Student: How does a binder grip a helical patch where acidic side chains, which need water or polar partners, sit beside greasy aromatic rings and a proline? The target is a thioredoxin domain-containing protein from Chloroflexota: MIPDFTLPLFSGYEYAGQSEVKLSELRGKVVVLNFWASWCKPCEQEAAELQQAWEFYEPTGQVIFLGVDYVDTEPEARIYLQKFHITFANGPDMGTRISQLFRIQGVPETYFIDKTGVLRYVQVGPFTSVGQIQAQIDALLSE

The starting nanobody is: EVQLVESGGGVVQPGGSLRLSCVASRITLGTNTMAWYRQTPGNQRDWLATISSNDRALYADSVKGRFTVSRDNAKNTVYLQMNSLRPEDTALYYCRDTTLGYWGQGTLVTVSS

Folding the sequences together gives this model.
């Protein structure tokens, strides 16, 4: 059972034109929840892969990527997002509340949540290929 | 200026086939994810197919098995091969560069007897 949360979103990184998103309101969609930070070198190793996967699945309307910026500042987070040309929704983990709810061990960590809100897979550490990300999403979409 | 231009639309009988083309200028498609959509009047654009830079494809259930997306990087072109066409496939068809966010102008497909 995964905890619900509300993620405030950086300006320019909104979801559906809204400045925040509540996880429970995303039922019907596969959610890829990525914890990252601008100071995290392994996060940089997967950033392009996450963006490529987002571009591949975003047209379907069935998949949402959410980036949760862990222990960071907004100016540094924005530099990171711009550097990797990220276009999916992103916002700060205020008071580390979301990372504490998920009990993350560090960054990056990526949580794959199915259309019914059930956690199905957790990746600890960076992805090394777009194919790894796609395989997880495809499995959840085929259900 | 960046342009995506669709072509190959027309009138066809049910069960027929058409191949749509999307040609790009001022950008190179070979490194980008491309998608096809269609739209009927009064409705939102519906996603049909996506093709990655590595030619991996994904299809909407409504067209899976009937439509095939492909690309020819030498011609800077993405194709949508449409087979077994049905009257409900009548729509304005658009290509989109999902990496850069550009849309084409659309090409009309009419399926009627």
């Amino acid at each position: 059972m995964i905890p619900d949360f509300t993620l405030p979103l950086f300006s320019g990184y909104e979801y559906a034109g809204q400045s925040e998103v509540k996880l429970s309101e995303l039922r019907g969609k596969v959610v890829v929840l990525n914890f990252w930070a601008s100071w995290c070198k392994p996060c940089e190793q997967e950033a392009a892969e996450l963006q490529q996967a987002w571009e591949f699945y975003e047209p379907t309307g069935q998949v949402i990527f959410l980036g949760v910026d862990y222990v960071d500042t907004e100016p540094e987070a924005r530099i990171y997002l711009q550097k990797f040309h990220i276009t999916f929704a992103n916002g700060p983990d205020m008071g580390t509340r979301i990372s504490q709810l998920f009990r993350i061990q560090g960054v990056p960590e990526t949580y794959f949540i199915d259309k019914t809100g059930v956690l199905r897979y957790v990746q600890v550490g960076p992805f090394t290929s777009v194919g790894q990300i796609q395989a997880q999403i495809d499995a959840l979409l085929s259900e | 200026e960046v342009q995506l231009v669709e072509s190959g639309g027309g009138v066809v009988q049910p069960g027929g086939s058409l191949r749509l083309s999307c040609v790009a200028s001022r950008i190179t498609l070979g490194t980008n994810t491309m998608a096809w959509y269609r739209q009927t009047p009064g409705n939102q654009r519906d996603w049909l197919a996506t093709i990655s830079s590595n030619d991996r494809a994904l299809y909407a259930d409504s067209v899976k098995g009937r439509f095939t997306v492909s690309r020819d990087n030498a011609k800077n072109t993405v194709y949508l091969q449409m087979n077994s066409l049905r009257p409900e496939d009548t729509a304005l068809y658009y290509c989109r560069d999902t990496t850069l966010g550009y849309w084409g102008q659309g090409t009309l497909v009419t399926v009627s007897s």

Tutor: Every structure and binding effect here is inferred by computation rather than observed. Numbering is sequential along each chain, without an antibody scheme.

In the starting model, binder Thr33, Thr50, Ser52 and Leu58 surround target Phe56, while binder Ala35, Tyr37, Trp47 and Thr98 enclose target Pro59. The binder's CDR3 loop meets target Glu55 and Glu58, and its CDR2 loop reaches target Gln134 and Asp138. All mutations are in the binder.

Student: Quick sanity check on Thr50Asn with Arg96Tyr: gain, loss, or wash?

Tutor: A large predicted loss. Binder Thr50 lies against target Phe56, and binder Arg96 forms a salt bridge with target Glu58. The variant has no reliable pose, so its contacts are unknown, but tyrosine cannot supply that positive charge.

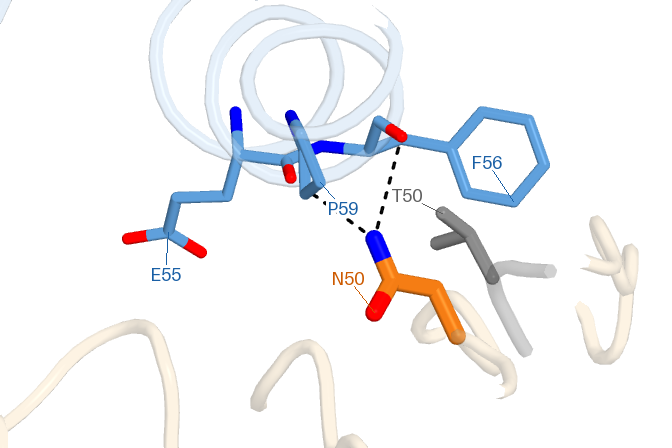
Thr50Asn, with the old side chain gray, the new one orange, and target Glu55, Phe56 and Pro59 blue. Here and below, any dashes link polar atoms that lie close in one sampled model; the description keeps to bonds found in a majority of the models.

Student: Is Ser52Arg with Thr98Asn an improvement or a regression over the best design so far?

Tutor: A steep predicted regression, with no dependable placement. Arginine may crowd target Phe56, while asparagine may disturb threonine's fit against target Pro59 and its hydrogen bond to the target's Glu55 backbone.

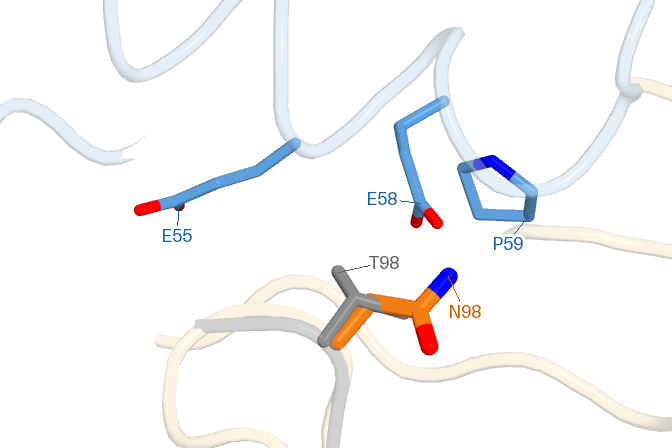
Thr98Asn, laid onto the earlier pose, with target Glu55, Glu58 and Pro59.

Student: Is Thr50Leu with Leu58Val worth pursuing?

Tutor: No, it is predicted to bind far worse, and its pose is uncertain. Both original residues touch target Phe56, with the leucine also reaching target Tyr57. Both replacements are hydrophobic, which suggests that shape matters around these rings too.

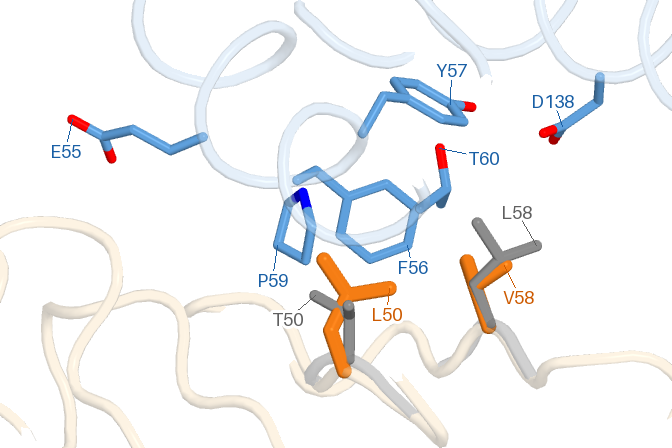
Thr50Leu and Leu58Val on the earlier pose, with target Phe56, Tyr57 and Pro59.

Student: Ser52Met with Arg96Tyr: gain, loss, or wash?

Tutor: A heavy computed loss, without a trustworthy pose. The charge facing target Glu58 disappears and a longer side chain replaces the serine beside target Phe56. Either could be responsible.

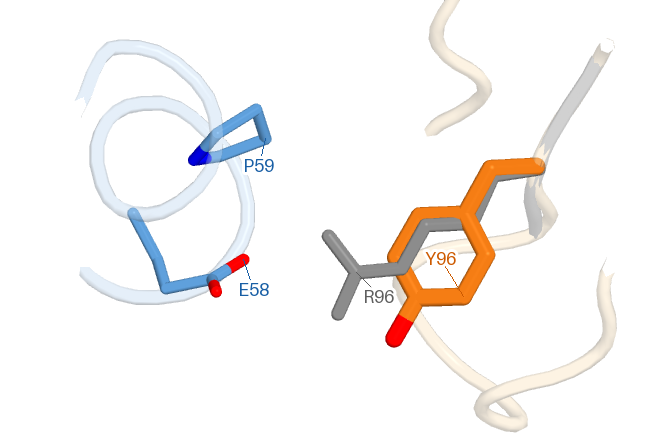
Arg96Tyr on the earlier pose, with target Glu58 and Pro59.

Student: Is Ile51Ala with Ala57Pro an improvement or a regression?

Tutor: A large modelled regression, with no settled pose. Binder Ile51 makes no consistent target contact and binder Ala57 only grazes target Phe56, so contacts don't explain it. Lost internal packing or proline's constrained backbone might distort CDR2.

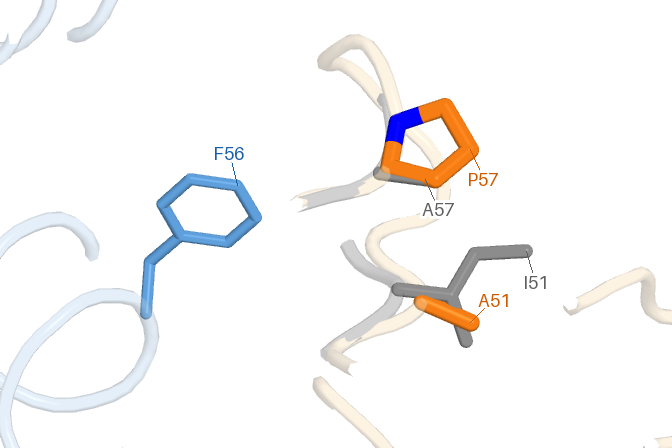
Ile51Ala and Ala57Pro on the earlier pose, with target Phe56.

Student: Is Arg96Met with Thr99Tyr worth pursuing?

Tutor: No, predicted binding is far worse and the placement unclear. Methionine cannot form the salt bridge to target Glu58, and bulky tyrosine may not reproduce binder Thr99's hydrogen bond to target Glu55.

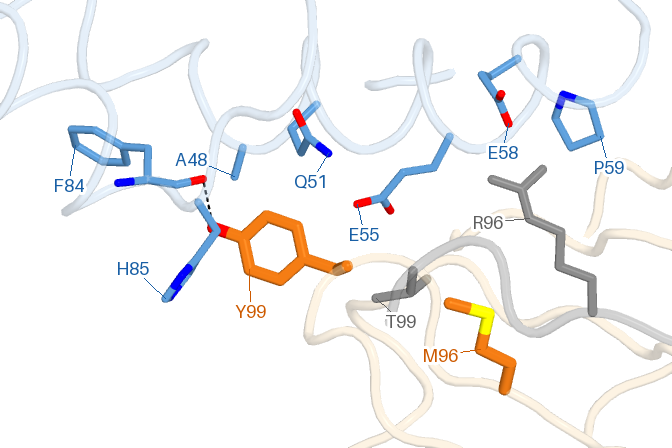
Arg96Met and Thr99Tyr, with target Glu55, Glu58 and Pro59.

Student: Quick check on Arg56Gly with Thr99Ile: gain, loss, or wash?

Tutor: A large predicted loss, leaving no credible pose. Binder Arg56 hydrogen-bonds to target Gln134 and pairs with target Asp138, while binder Thr99 bonds to target Glu55. Neither replacement has a polar side chain, so both sides of the patch plausibly suffer.

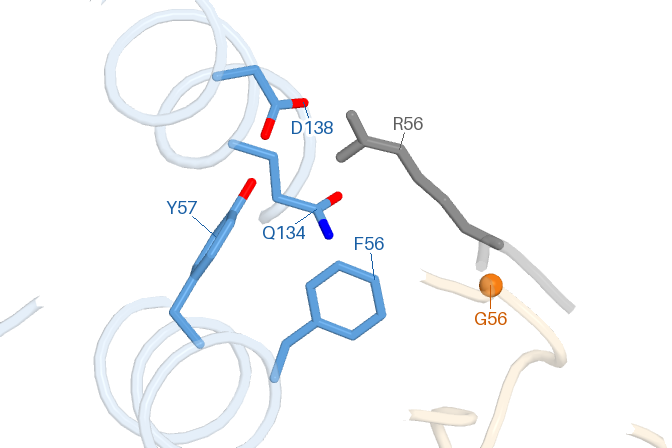
Arg56Gly, with target Phe56, Tyr57, Gln134 and Asp138.

Student: Does Thr33Glu with Ser52Tyr improve on the best design so far, or regress?

Tutor: It regresses sharply in the prediction, and no clear pose emerges. Binder Thr33 touches target Glu55, which could repel an incoming glutamate. Tyrosine may also overfill serine's place beside target Phe56.

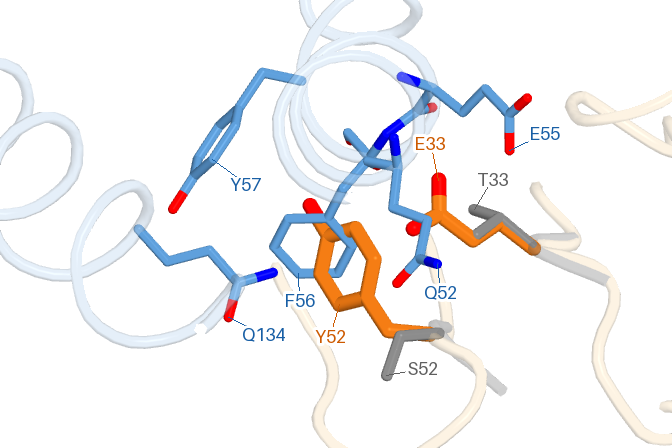
Thr33Glu and Ser52Tyr on the earlier pose, with target Glu55 and Phe56.

Student: Is Thr50Ile with Arg56Val worth pursuing?

Tutor: No, it is expected to bind far worse, and cannot be placed reliably. Valine lacks arginine's reach and polarity toward target Gln134 and Asp138, and isoleucine adds bulk by target Phe56. This trial cannot separate those effects.

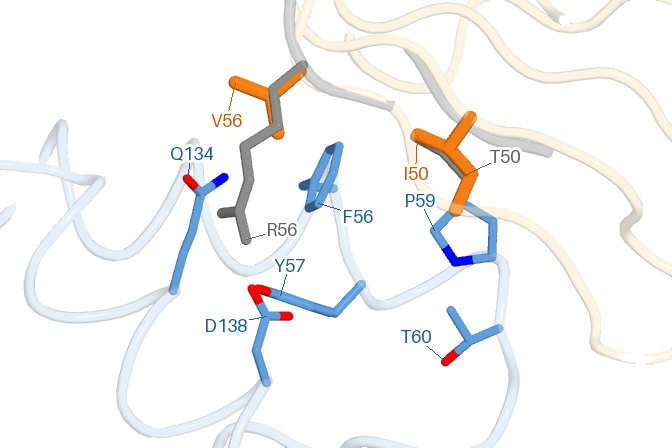
Thr50Ile and Arg56Val on the earlier pose, with target Phe56, Gln134 and Asp138.

Student: Ser52Ile with Thr98Arg: gain, loss, or wash?

Tutor: A large computed loss, with the pose unresolved. The small residues lying against target Phe56 and Pro59 both grow, possibly holding the surfaces apart.

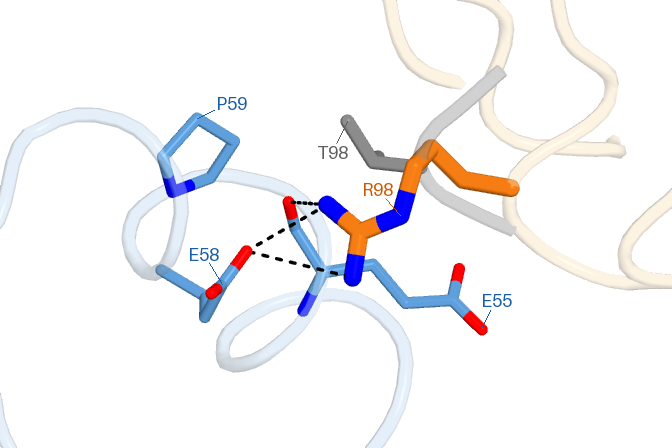
Thr98Arg, with target Glu55, Glu58 and Pro59.

Student: And Thr98Arg with Thr33Ser, an improvement or a regression?

Tutor: A severe predicted regression, again without a dependable pose. Serine removes just a methyl group near target Glu55 and Phe56. That casts suspicion on arginine's fit beside target Pro59, despite the nearby acids, though neither mutation is tested alone.

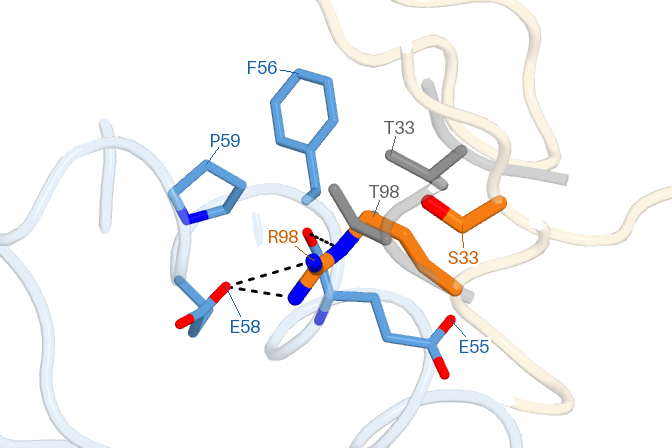
Thr33Ser and Thr98Arg, with target Glu55, Phe56, Glu58 and Pro59.

Student: Is Asn32Lys with Asp55Gly worth pursuing?

Tutor: Yes, it is predicted to bind better, and both mutations carry forward in the best design so far. Neither position touches the target consistently, before or after, so contacts don't explain the gain. A more positive binder may suit this acidic patch, or glycine may ease the CDR2 turn.

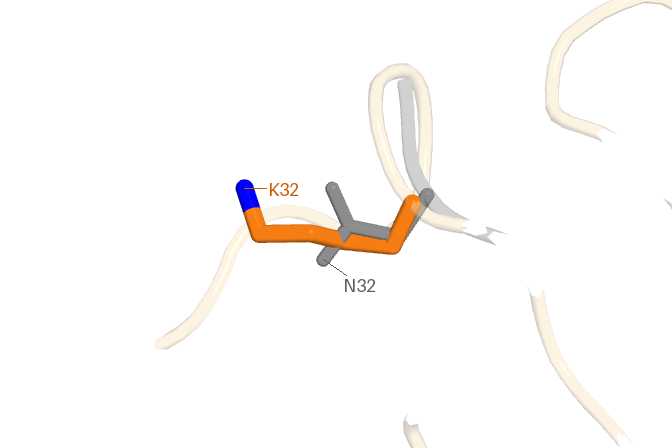
Asn32Lys, with no target residue close enough to draw.

Student: Thr50Ile with Thr98His: gain, loss, or wash?

Tutor: A predicted loss against that new best. Isoleucine touches target Phe56 and Pro59, histidine keeps the bond to the target's Glu55 backbone, and binder Ser52 and Asn54 gain hydrogen bonds to target Gln134. However, binder Thr33, Ala35 and Arg56 lose their packing against target Glu55, Pro59 and Phe56, respectively. The larger residues seem to make contacts at their neighbours' expense.

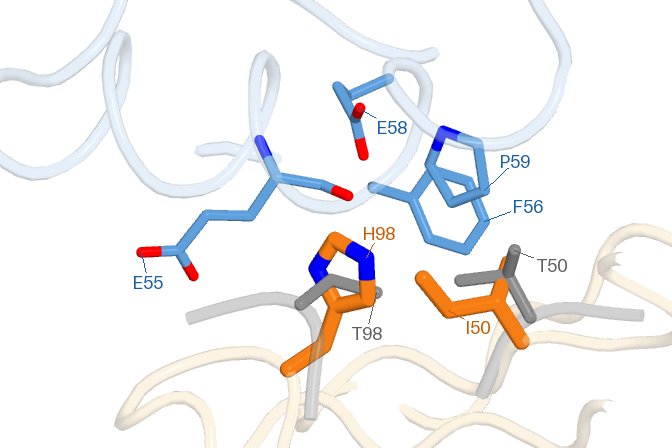
Thr50Ile and Thr98His, with target Glu55, Phe56, Glu58 and Pro59.

Student: Is Thr33Leu with Arg96Lys an improvement or a regression?

Tutor: A large modelled regression. Leucine still touches target Glu55 and Phe56, but lysine fails to keep the salt bridge to target Glu58. Binder Ala35 and Thr98 leave target Pro59, and that threonine loses its backbone bond, although binder Asn54 gains a bond to target Gln134. Arginine's reach and forked tip may matter beyond its charge.

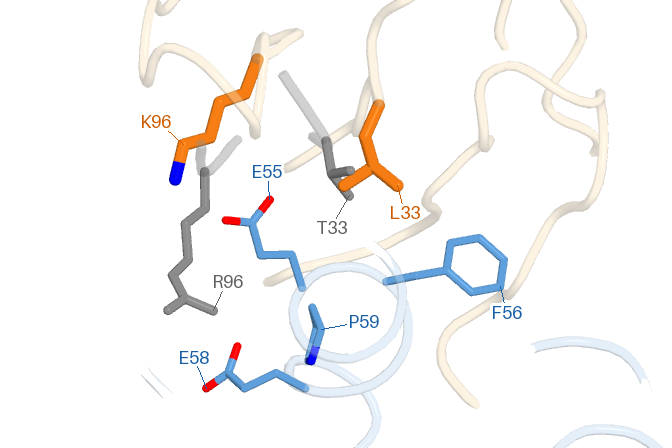
Thr33Leu and Arg96Lys, with target Glu55, Phe56, Glu58 and Pro59.

Student: Is Arg96Asn with Thr99Arg worth pursuing?

Tutor: No, computed binding is far worse, with no convincing pose. The partners of target Glu58 and Glu55 both change, and an arginine farther along CDR3 apparently cannot compensate.

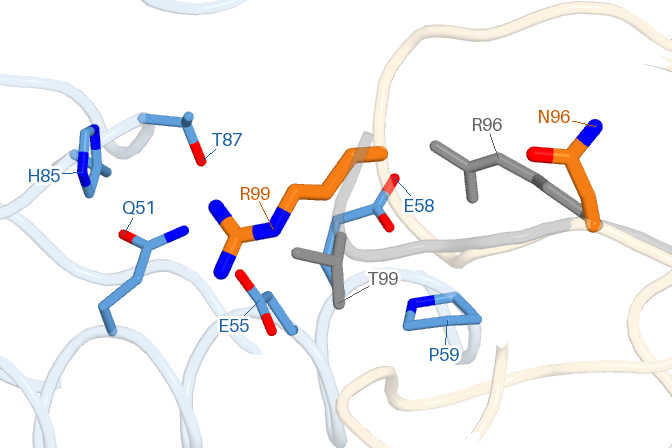
Arg96Asn and Thr99Arg on the earlier pose, with target Glu55, Glu58 and Pro59.

Student: Ala57Thr with Thr98Val: gain, loss, or wash?

Tutor: A predicted gain, and both are kept. Binder position 57 still only brushes target Phe56. Valine gives up threonine's hydrogen bond to the target backbone but rests against target Glu55 and Pro59. A nonpolar group of nearly the same shape may suit that proline ring, though either mutation could contribute.

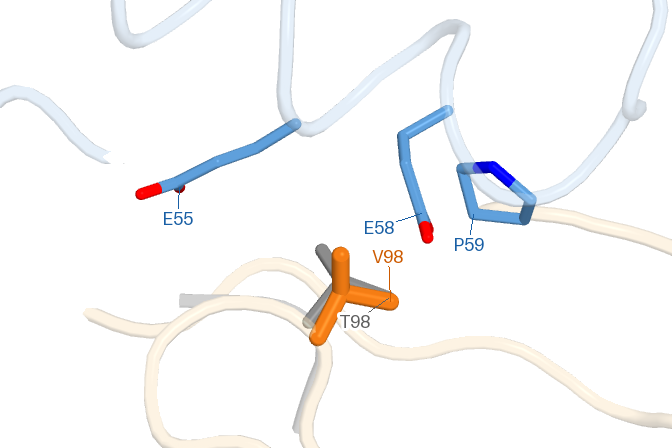
Thr98Val, with target Glu55, Glu58 and Pro59.

Student: Which design is best overall?

Tutor: The one carrying Asn32Lys, Asp55Gly, Ala57Thr and Thr98Val. It has a confidently modelled interface and is predicted to bind far better than the start: EVQLVESGGGVVQPGGSLRLSCVASRITLGTKTMAWYRQTPGNQRDWLATISSNGRTLYADSVKGRFTVSRDNAKNTVYLQMNSLRPEDTALYYCRDVTLGYWGQGTLVTVSS

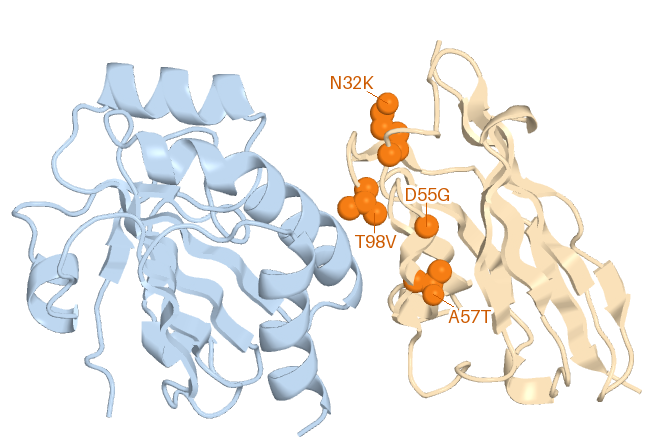
The final complex, with the target pale blue, the binder pale orange and the mutated side chains as orange spheres.

Student: So what does this target want from a binder?

Tutor: The predictions favor a close fit around its rings, flanked by polar partners. Target Phe56 takes compact binder Thr50 and Ser52 alongside hydrophobic Leu58. Target Pro59 takes small binder Ala35 and Val98 with the framework aromatics Tyr37 and Trp47. Binder Arg96 pairs with target Glu58, and the hydroxyl-bearing binder Thr33 and Thr99 bond to target Glu55. Binder Arg56 spans target Phe56 and Gln134, though its starting salt bridge is absent from the final model.

Because mutations come in pairs, single-position lessons remain inferences. Still, the predictions favor keeping both of those arginines and binder Thr99, and avoiding extra bulk at binder positions 33, 50, 52 and 98. The changes they reward lie at the margins of the interface or outside it, or preserve a side chain's shape within it.